The target is the flagellar basal body rod protein FlgB from Legionella.

Target sequence: MNKDLTIECLRLALDTGLMRQTAIANNIANANTQDYQAMEVNFEQQLRNLDSSATTDSLQTVKPFYQTSDSSALDEQIALSVKNATHYRALIKGLNQKLAIMKLALHGNNQS

Starting binder sequence: SKDKDKDKKISDEEAEEIIKKAEKIVKKKVKKIKKLPKKGKVEELEEEIEKIVILIIQLIDLFQRTNNPELRFKILNLLIQFLAL

Computed backbone of the complex, before any changes:
């Protein structure tokens, strides 16, 4: 279990990004499917329930979930796909940067 | 270690100033990020999202360094806007 709040927040965002990518891909694949309900990912209410004492444990209780989406237009789903892929890549960069800083802190403090 | 002060709490005044600046930046960039994919401006979109990610990492570090509940709540609201992005 990781106690770093930054890592937990980035992991939550990455998990959400993966779920969004799946939902968007399904929406695009089913753009012409009769009776298909477009899906999106939500966790905003769970985040609003957090308070000033938020910890890694409280963030671990936040679980993104699928819900029906008002947006099903193919052009919108393609735009969302680009946004989500770009966001996901930036999150990976941020996570890697954070991990590198932690690695330096551990080695720098014990250097000799 | 001379870095003891870097791991300690930050003053409320310093934290509030950082949060005010972050609120302005997040508000502007979220608006822009919503428009850029529909305009096909992928390179600019990447640029804007990367700037927010960097800011959010700094804000999470700030959250861990401040004890003021009001300031921590403001940081959480910014994080929520980012996570819902």
């Amino acid at each position: 279990m990781n106690k770093d709040l930054t890592i937990e927040c980035l992991r939550l965002a990455l998990d959400t990004g993966l779920m969004r990518q799946t939902a968007i891909a399904n929406n695009i694949a089913n753009a012409n499917t009769q009776d298909y309900q477009a899906m999106e990912v939500n966790f905003e209410q769970q985040l609003r329930n957090l308070d000033s004492s938020a910890t890694t444990d409280s963030l671990q209780t936040v679980k993104p979930f699928y819900q029906t989406s008002d947006s099903s237009a193919l052009d919108e789903q393609i735009a969302l796909s680009v946004k989500n892929a770009t966001h996901y890549r930036a999150l990976i960069k941020g996570l890697n940067q954070k991990l590198a800083i932690m690695k330096l802190a551990l080695h720098g403090n014990n250097q000799s | 270690s001379k870095d003891k002060d870097k791991d300690k709490k930050i003053s409320d005044e310093e934290a509030e100033e950082i949060i005010k600046k972050a609120e302005k930046i997040v508000k502007k960039k979220v608006k822009k990020i919503k428009k850029l994919p529909k305009k096909g401006k992928v390179e600019e979109l990447e640029e804007e999202i990367e700037k927010i990610v960097i800011l959010i990492i700094q804000l999470i570090d700030l959250f861990q360094r401040t004890n003021n509940p009001e300031l921590r709540f403001k940081i959480l609201n910014l994080l929520i806007q980012f996570l819902a992005l």

All structures and outcomes here are computed predictions, untested by experiment.

## Mutant 1: P37L

Problem: The starting design is the current lead. What does P37L, in binder helix 2, do to it?

Solution: It is predicted to impair binding severely. Pro37 rests against target Ala79 and Lys83, whereas the leucine mutant cannot be placed reliably. Leucine may be too long for this spot.

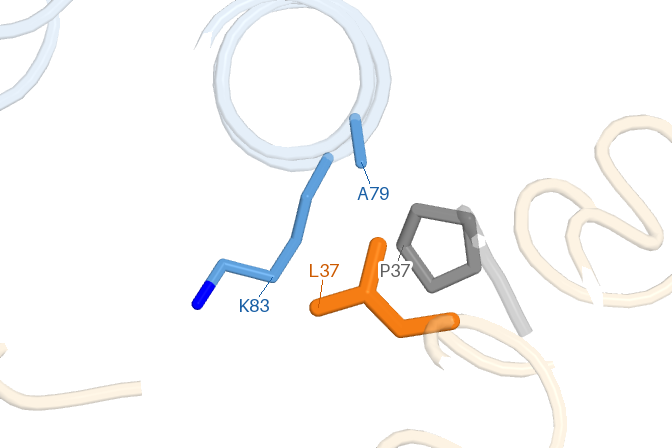
P37L beside target Ala79 and Lys83, with the old side chain gray, the new one orange and target residues blue. Each close-up shows one of several predicted models, with close polar atoms joined by dashes; a bond that most other predictions lack is treated as absent in the text.

## Mutant 2: L83I

Problem: How does L83I, an exchange of isomers in binder helix 4, fare?

Solution: Predicted affinity is lower. Leu83 packs against target Ala13, Phe43 and Leu47, and its backbone hydrogen-bonds to target Arg20. The mutant's placement is uncertain, but branching nearer the backbone may fit this hydrophobic patch less well.

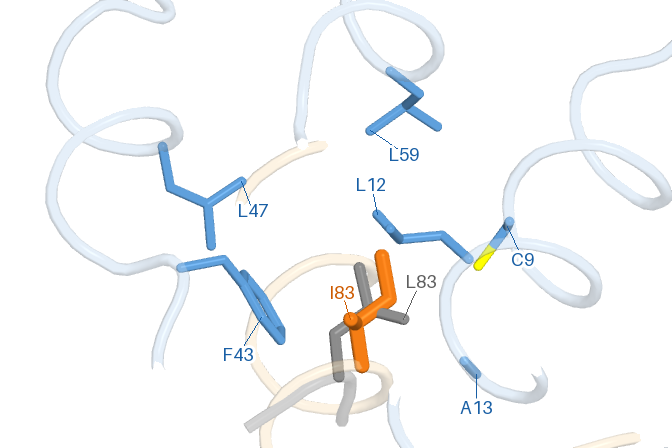
L83I among target Cys9, Ala13, Phe43 and Leu47.

## Mutant 3: D61H

Problem: D61H removes a negative charge from binder helix 3. What follows?

Solution: The mutation is computed to be unfavorable. Asp61 only grazes target Thr6, and no dependable complex emerges with histidine. So faint a contact does not explain the loss.

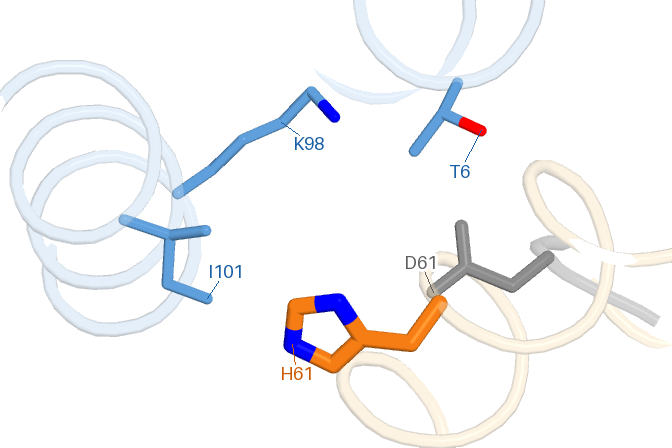
D61H near target Thr6, Lys98 and Ile101.

## Mutant 4: L76Y

Problem: What happens when L76Y puts an aromatic ring on binder helix 4?

Solution: This mutant is less likely to bind, by the model. Leu76 lies against Asp51 and Ala54 in a target loop. Tyrosine leaves the docking unresolved, perhaps because its ring crowds that loop.

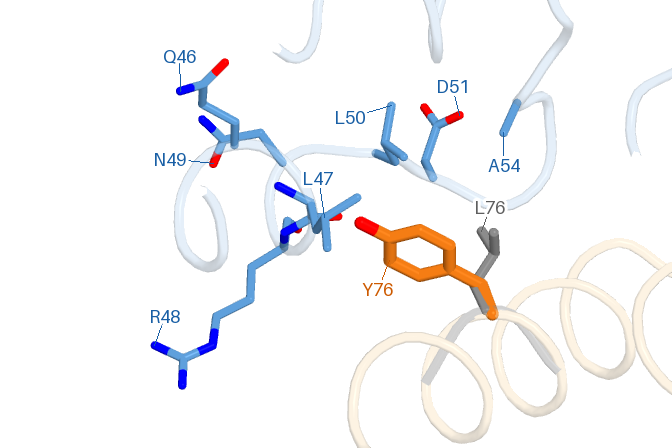
L76Y laid onto the earlier design's pose, near target Leu50, Asp51 and Ala54.

## Mutant 5: L85Q

Problem: L85Q makes the binder's C-terminal residue polar. Does that matter?

Solution: Yes, it is predicted to impair binding. Leu85 hydrogen-bonds to target Lys83 through its backbone. Glutamine could do the same, so that bond does not explain why the mutant lacks a well-defined position on the target.

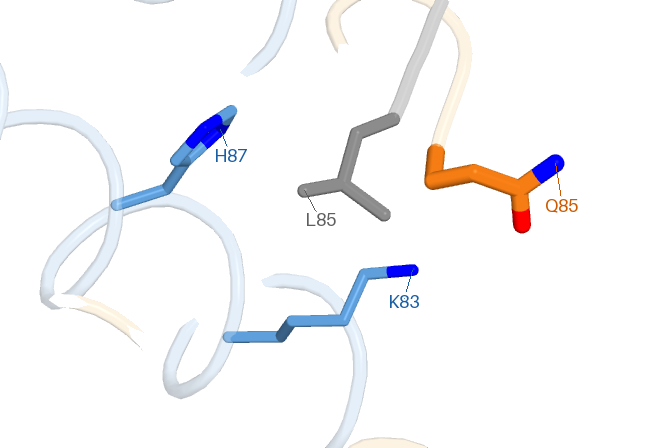
L85Q beside target Lys83 and His87.

## Mutant 6: E46R

Problem: What comes of reversing a charge in binder helix 3 with E46R?

Solution: Predicted affinity is far lower, and the starting design remains the current lead. Glu46 touches target Thr86 and forms a salt bridge with target Lys93. Arginine yields no trustworthy arrangement, plausibly because target Arg89 and Lys93 repel it.

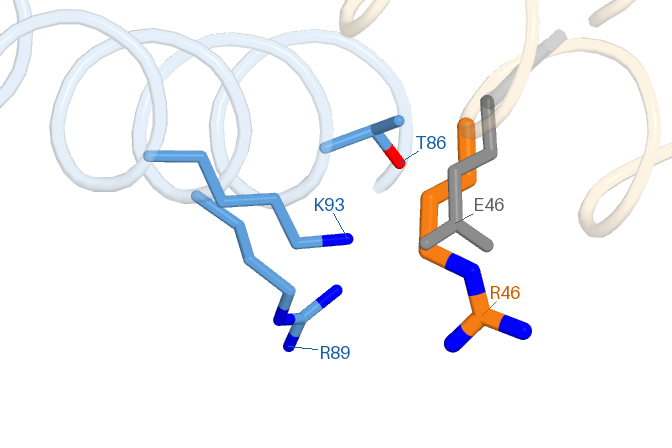
E46R laid onto the earlier design's pose, with target Thr86, Arg89 and Lys93.

## Mutant 7: I49M

Problem: I49M trades a branched side chain for an unbranched one in binder helix 3. Which way does the prediction move?

Solution: The mutation is computed to be highly favorable, and this mutant becomes the current lead. Met49 keeps isoleucine's contacts with target Thr86 and His87 and also reaches Lys83. Elsewhere, binder Glu46 gains a salt bridge to target Arg89, while binder Leu83 loses target Phe43. The longer, flexible chain probably follows the target helix more closely.

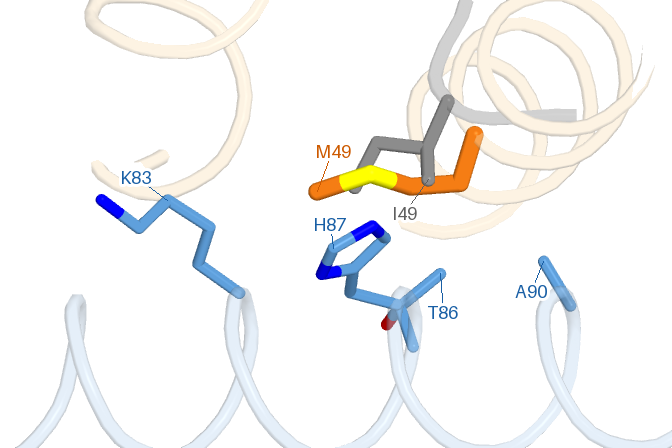
I49M against target Lys83, Thr86, His87 and Ala90.

## Mutant 8: V53N

Problem: With Met49 carried forward, what does V53N in binder helix 3 do?

Solution: By the model, the mutant is much less likely to bind. Val53 sits against target Ala90 and Leu91; with asparagine, no convincing complex forms. Burying a polar amide against these nonpolar side chains is probably costly.

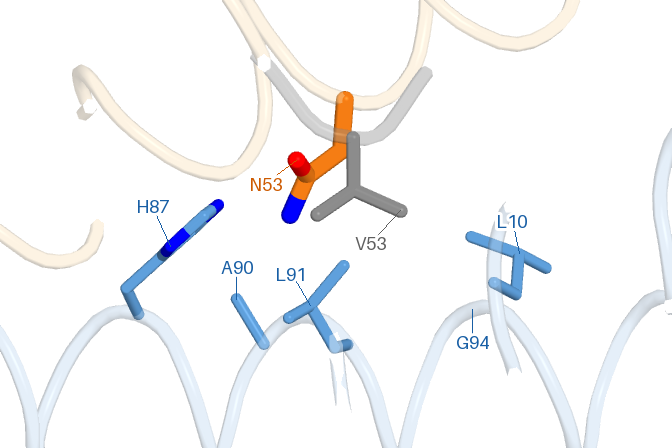
V53N laid onto the earlier design's pose, near target Leu10, Ala90 and Leu91.

## Mutant 9: F63V

Problem: F63V shrinks a hydrophobic side chain in binder helix 3. What is the effect?

Solution: It is predicted to impair binding greatly. Phe63 spans target Leu5, Ser52 and Ala54, but valine makes no lasting contact and seems too short to bridge them. The binder shifts, its Pro37 leaving target Ala79 and its Asp61 pairing with target Thr6 and Lys98.

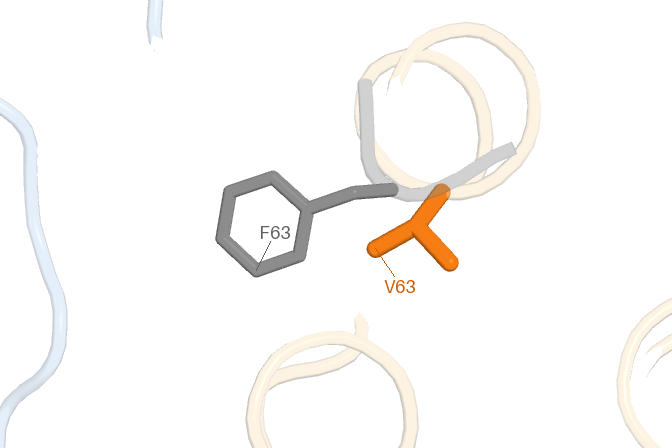
F63V with the old binder laid onto the new pose and no target residue near enough to draw.

## Mutant 10: R72K

Problem: R72K swaps one positive residue for another in binder helix 4. Are they interchangeable?

Solution: No, predicted affinity is lower with lysine. Both touch target Ser52, but only arginine hydrogen-bonds to its backbone, suggesting that charge alone is insufficient. The salt bridge from binder Glu46 to target Arg89 also disappears.

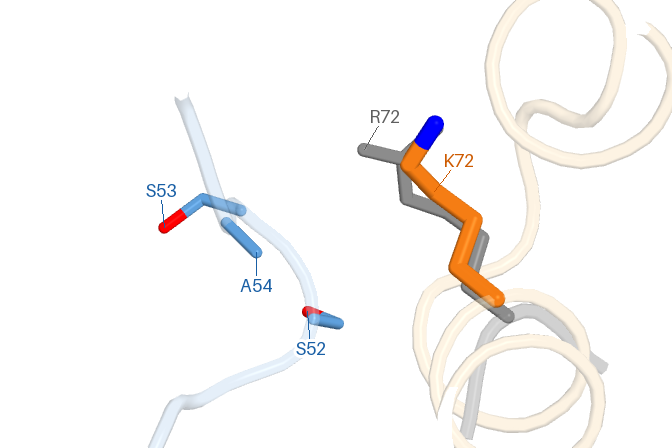
R72K beside target Ser52, Ser53 and Ala54.

## Mutant 11: L76Y

Problem: How does L76Y in helix 4 behave now that the binder carries Met49?

Solution: It is computed to be strongly unfavorable. In the current lead, Leu76 leans on target Asp51, and tyrosine again leaves the binder's position in doubt. Losses in both backgrounds suggest limited room beside this loop.

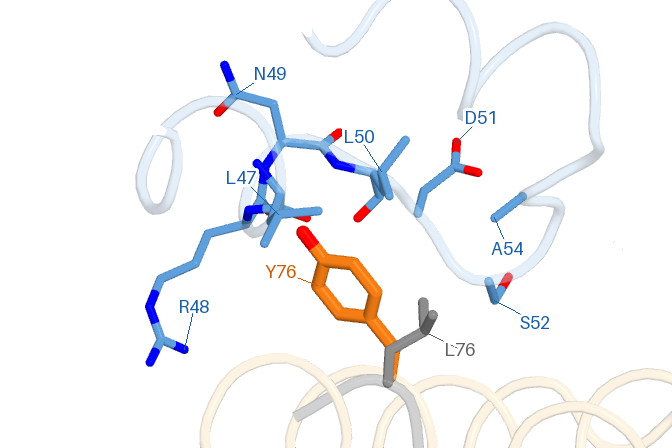
L76Y laid onto the earlier design's pose, near target Leu50, Asp51 and Ser52.

## Mutant 12: R72M

Problem: What if R72M places a long, neutral side chain in binder helix 4?

Solution: Predicted affinity is much lower. The hydrogen bond to target Ser52 is gone, and Met72 meets target Leu5 instead. The binder moves, drawing its Ile33 and Pro37 off target Lys83. Taken with the lysine result, this suggests that arginine's hydrogen bond helps anchor the loop.

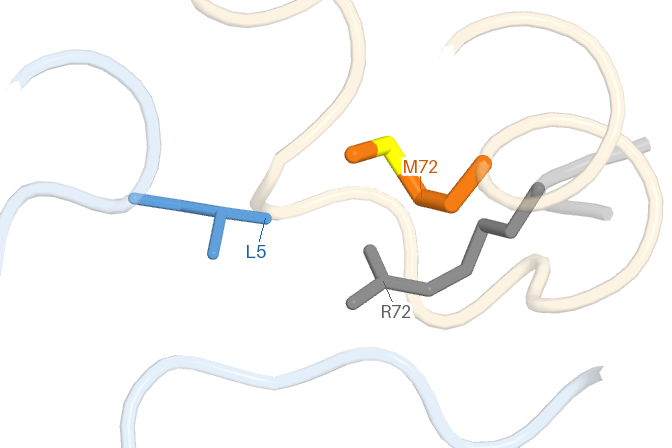
R72M near target Leu5, with the old binder laid onto the new pose.

## Mutant 13: F73K

Problem: F73K replaces a ring with a positive charge in binder helix 4. How does it compare?

Solution: It is predicted to improve binding and joins Met49 in the current lead. Phe73 only brushes target Leu50 and Ser52, and Lys73 is just as lightly engaged with Asp51 and Ser52. Nearby, binder Ile80 gains target Glu44, and binder Leu83 and Ala84 gain target Phe43. Lysine may suit a rim near the acidic Asp51, though its own contacts explain little.

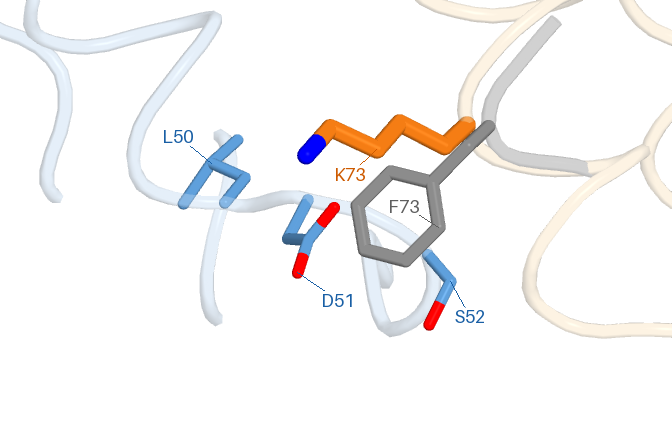
F73K near target Leu50, Asp51 and Ser52.

## Mutant 14: M49I

Problem: With Lys73 in place, what happens when M49I restores isoleucine in binder helix 3?

Solution: The mutant is far less likely to bind, by the model, so Met49 stays. Isoleucine holds target Thr86 and His87 but misses Lys83, and binder Asn77 and Ile80 lose target Arg48. Methionine is thus preferred in both backgrounds, possibly for how it seats the whole binder.

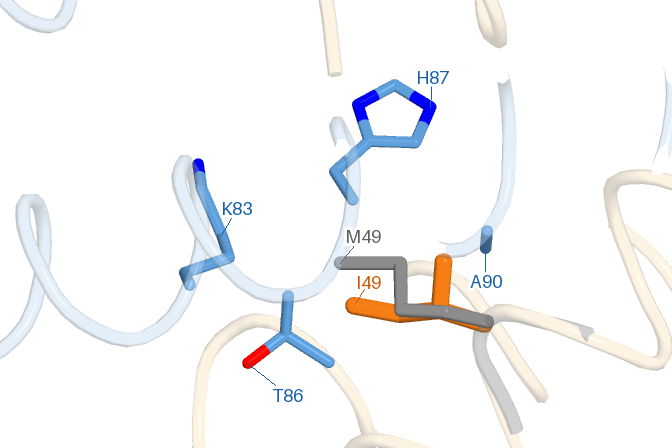
M49I against target Lys83, Thr86, His87 and Ala90.

## Mutant 15: I60Y

Problem: I60Y enlarges a side chain in binder helix 3. What results?

Solution: The mutation is computed to be very unfavorable. Ile60 nestles among target Leu5, Thr6 and Cys9, whereas tyrosine retains only Thr6. The binder is displaced, and its Met49 loses target Lys83. The ring is probably too bulky for this niche.

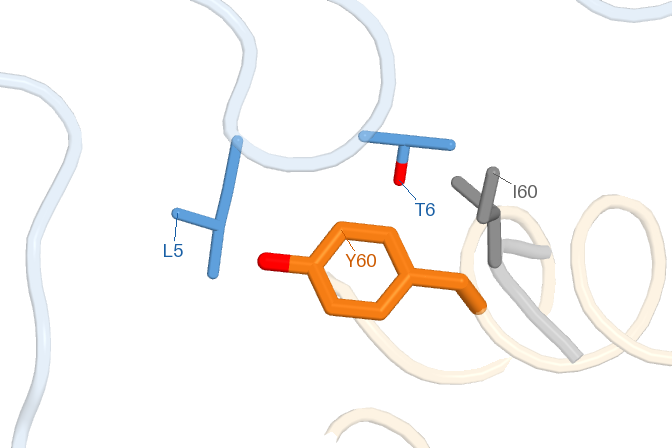
I60Y near target Leu5 and Thr6, with the old binder laid onto the new pose.

## Mutant 16: P37V

Problem: How does the current lead respond to P37V in binder helix 2?

Solution: Predicted affinity is higher, and the mutation is kept. Like proline, Val37 contacts target Ala79 and Lys83. Binder Val42 gains target Val82 and binder Glu50 gains packing against target Lys93, although some contacts go, including that of binder Met49 with target Lys83. Compact valine may fit where leucine does not, though the two are tried in different backgrounds.

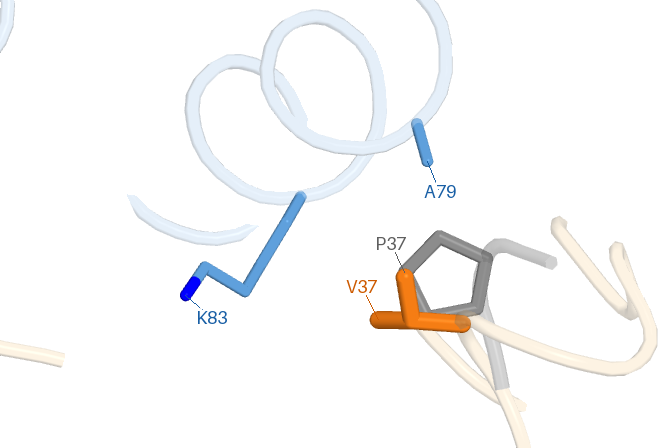
P37V beside target Ala79 and Lys83.

## What the predictions favor

The best design overall carries P37V, I49M and F73K. Its predicted affinity is far higher than the starting design's, and its interface is modelled with confidence.

Final binder sequence: SKDKDKDKKISDEEAEEIIKKAEKIVKKKVKKIKKLVKKGKVEELEEEMEKIVILIIQLIDLFQRTNNPELRKKILNLLIQFLAL

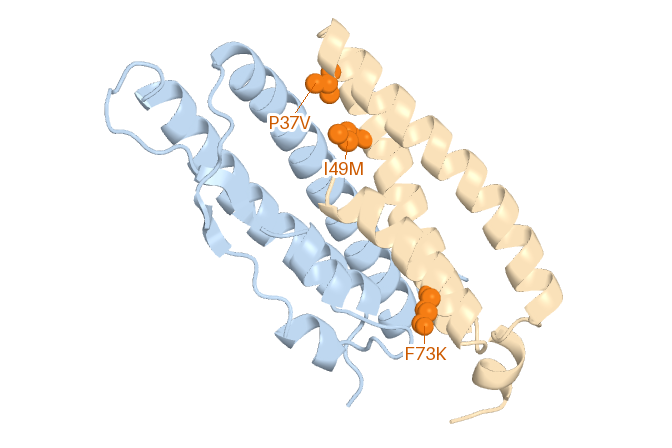
The final complex, with the target pale blue, the binder pale orange and the side chains changed by P37V, I49M and F73K as orange spheres.

Along the target's helical stretch from Ala79 to Lys93, the predictions favor a binder with compact valine at 37, flexible methionine at 49 and a nonpolar residue at 53. Glutamates at binder positions 46 and 50 complement target Arg89 and Lys93.

Around target Leu5 and the loop from Leu50 to Ala54, they favor binder Ile60, the large ring of Phe63, the hydrogen-bonding Arg72, Lys73 at the rim and a moderately sized Leu76. Binder Asp61, Leu83 and Leu85 are each preferred to the one alternative tried, for less certain reasons.

They disfavor leucine at binder position 37, tyrosine at 60 or 76, a positive charge at 46, a polar amide at 53, a short side chain at 63 and loss of the hydrogen bond at 72.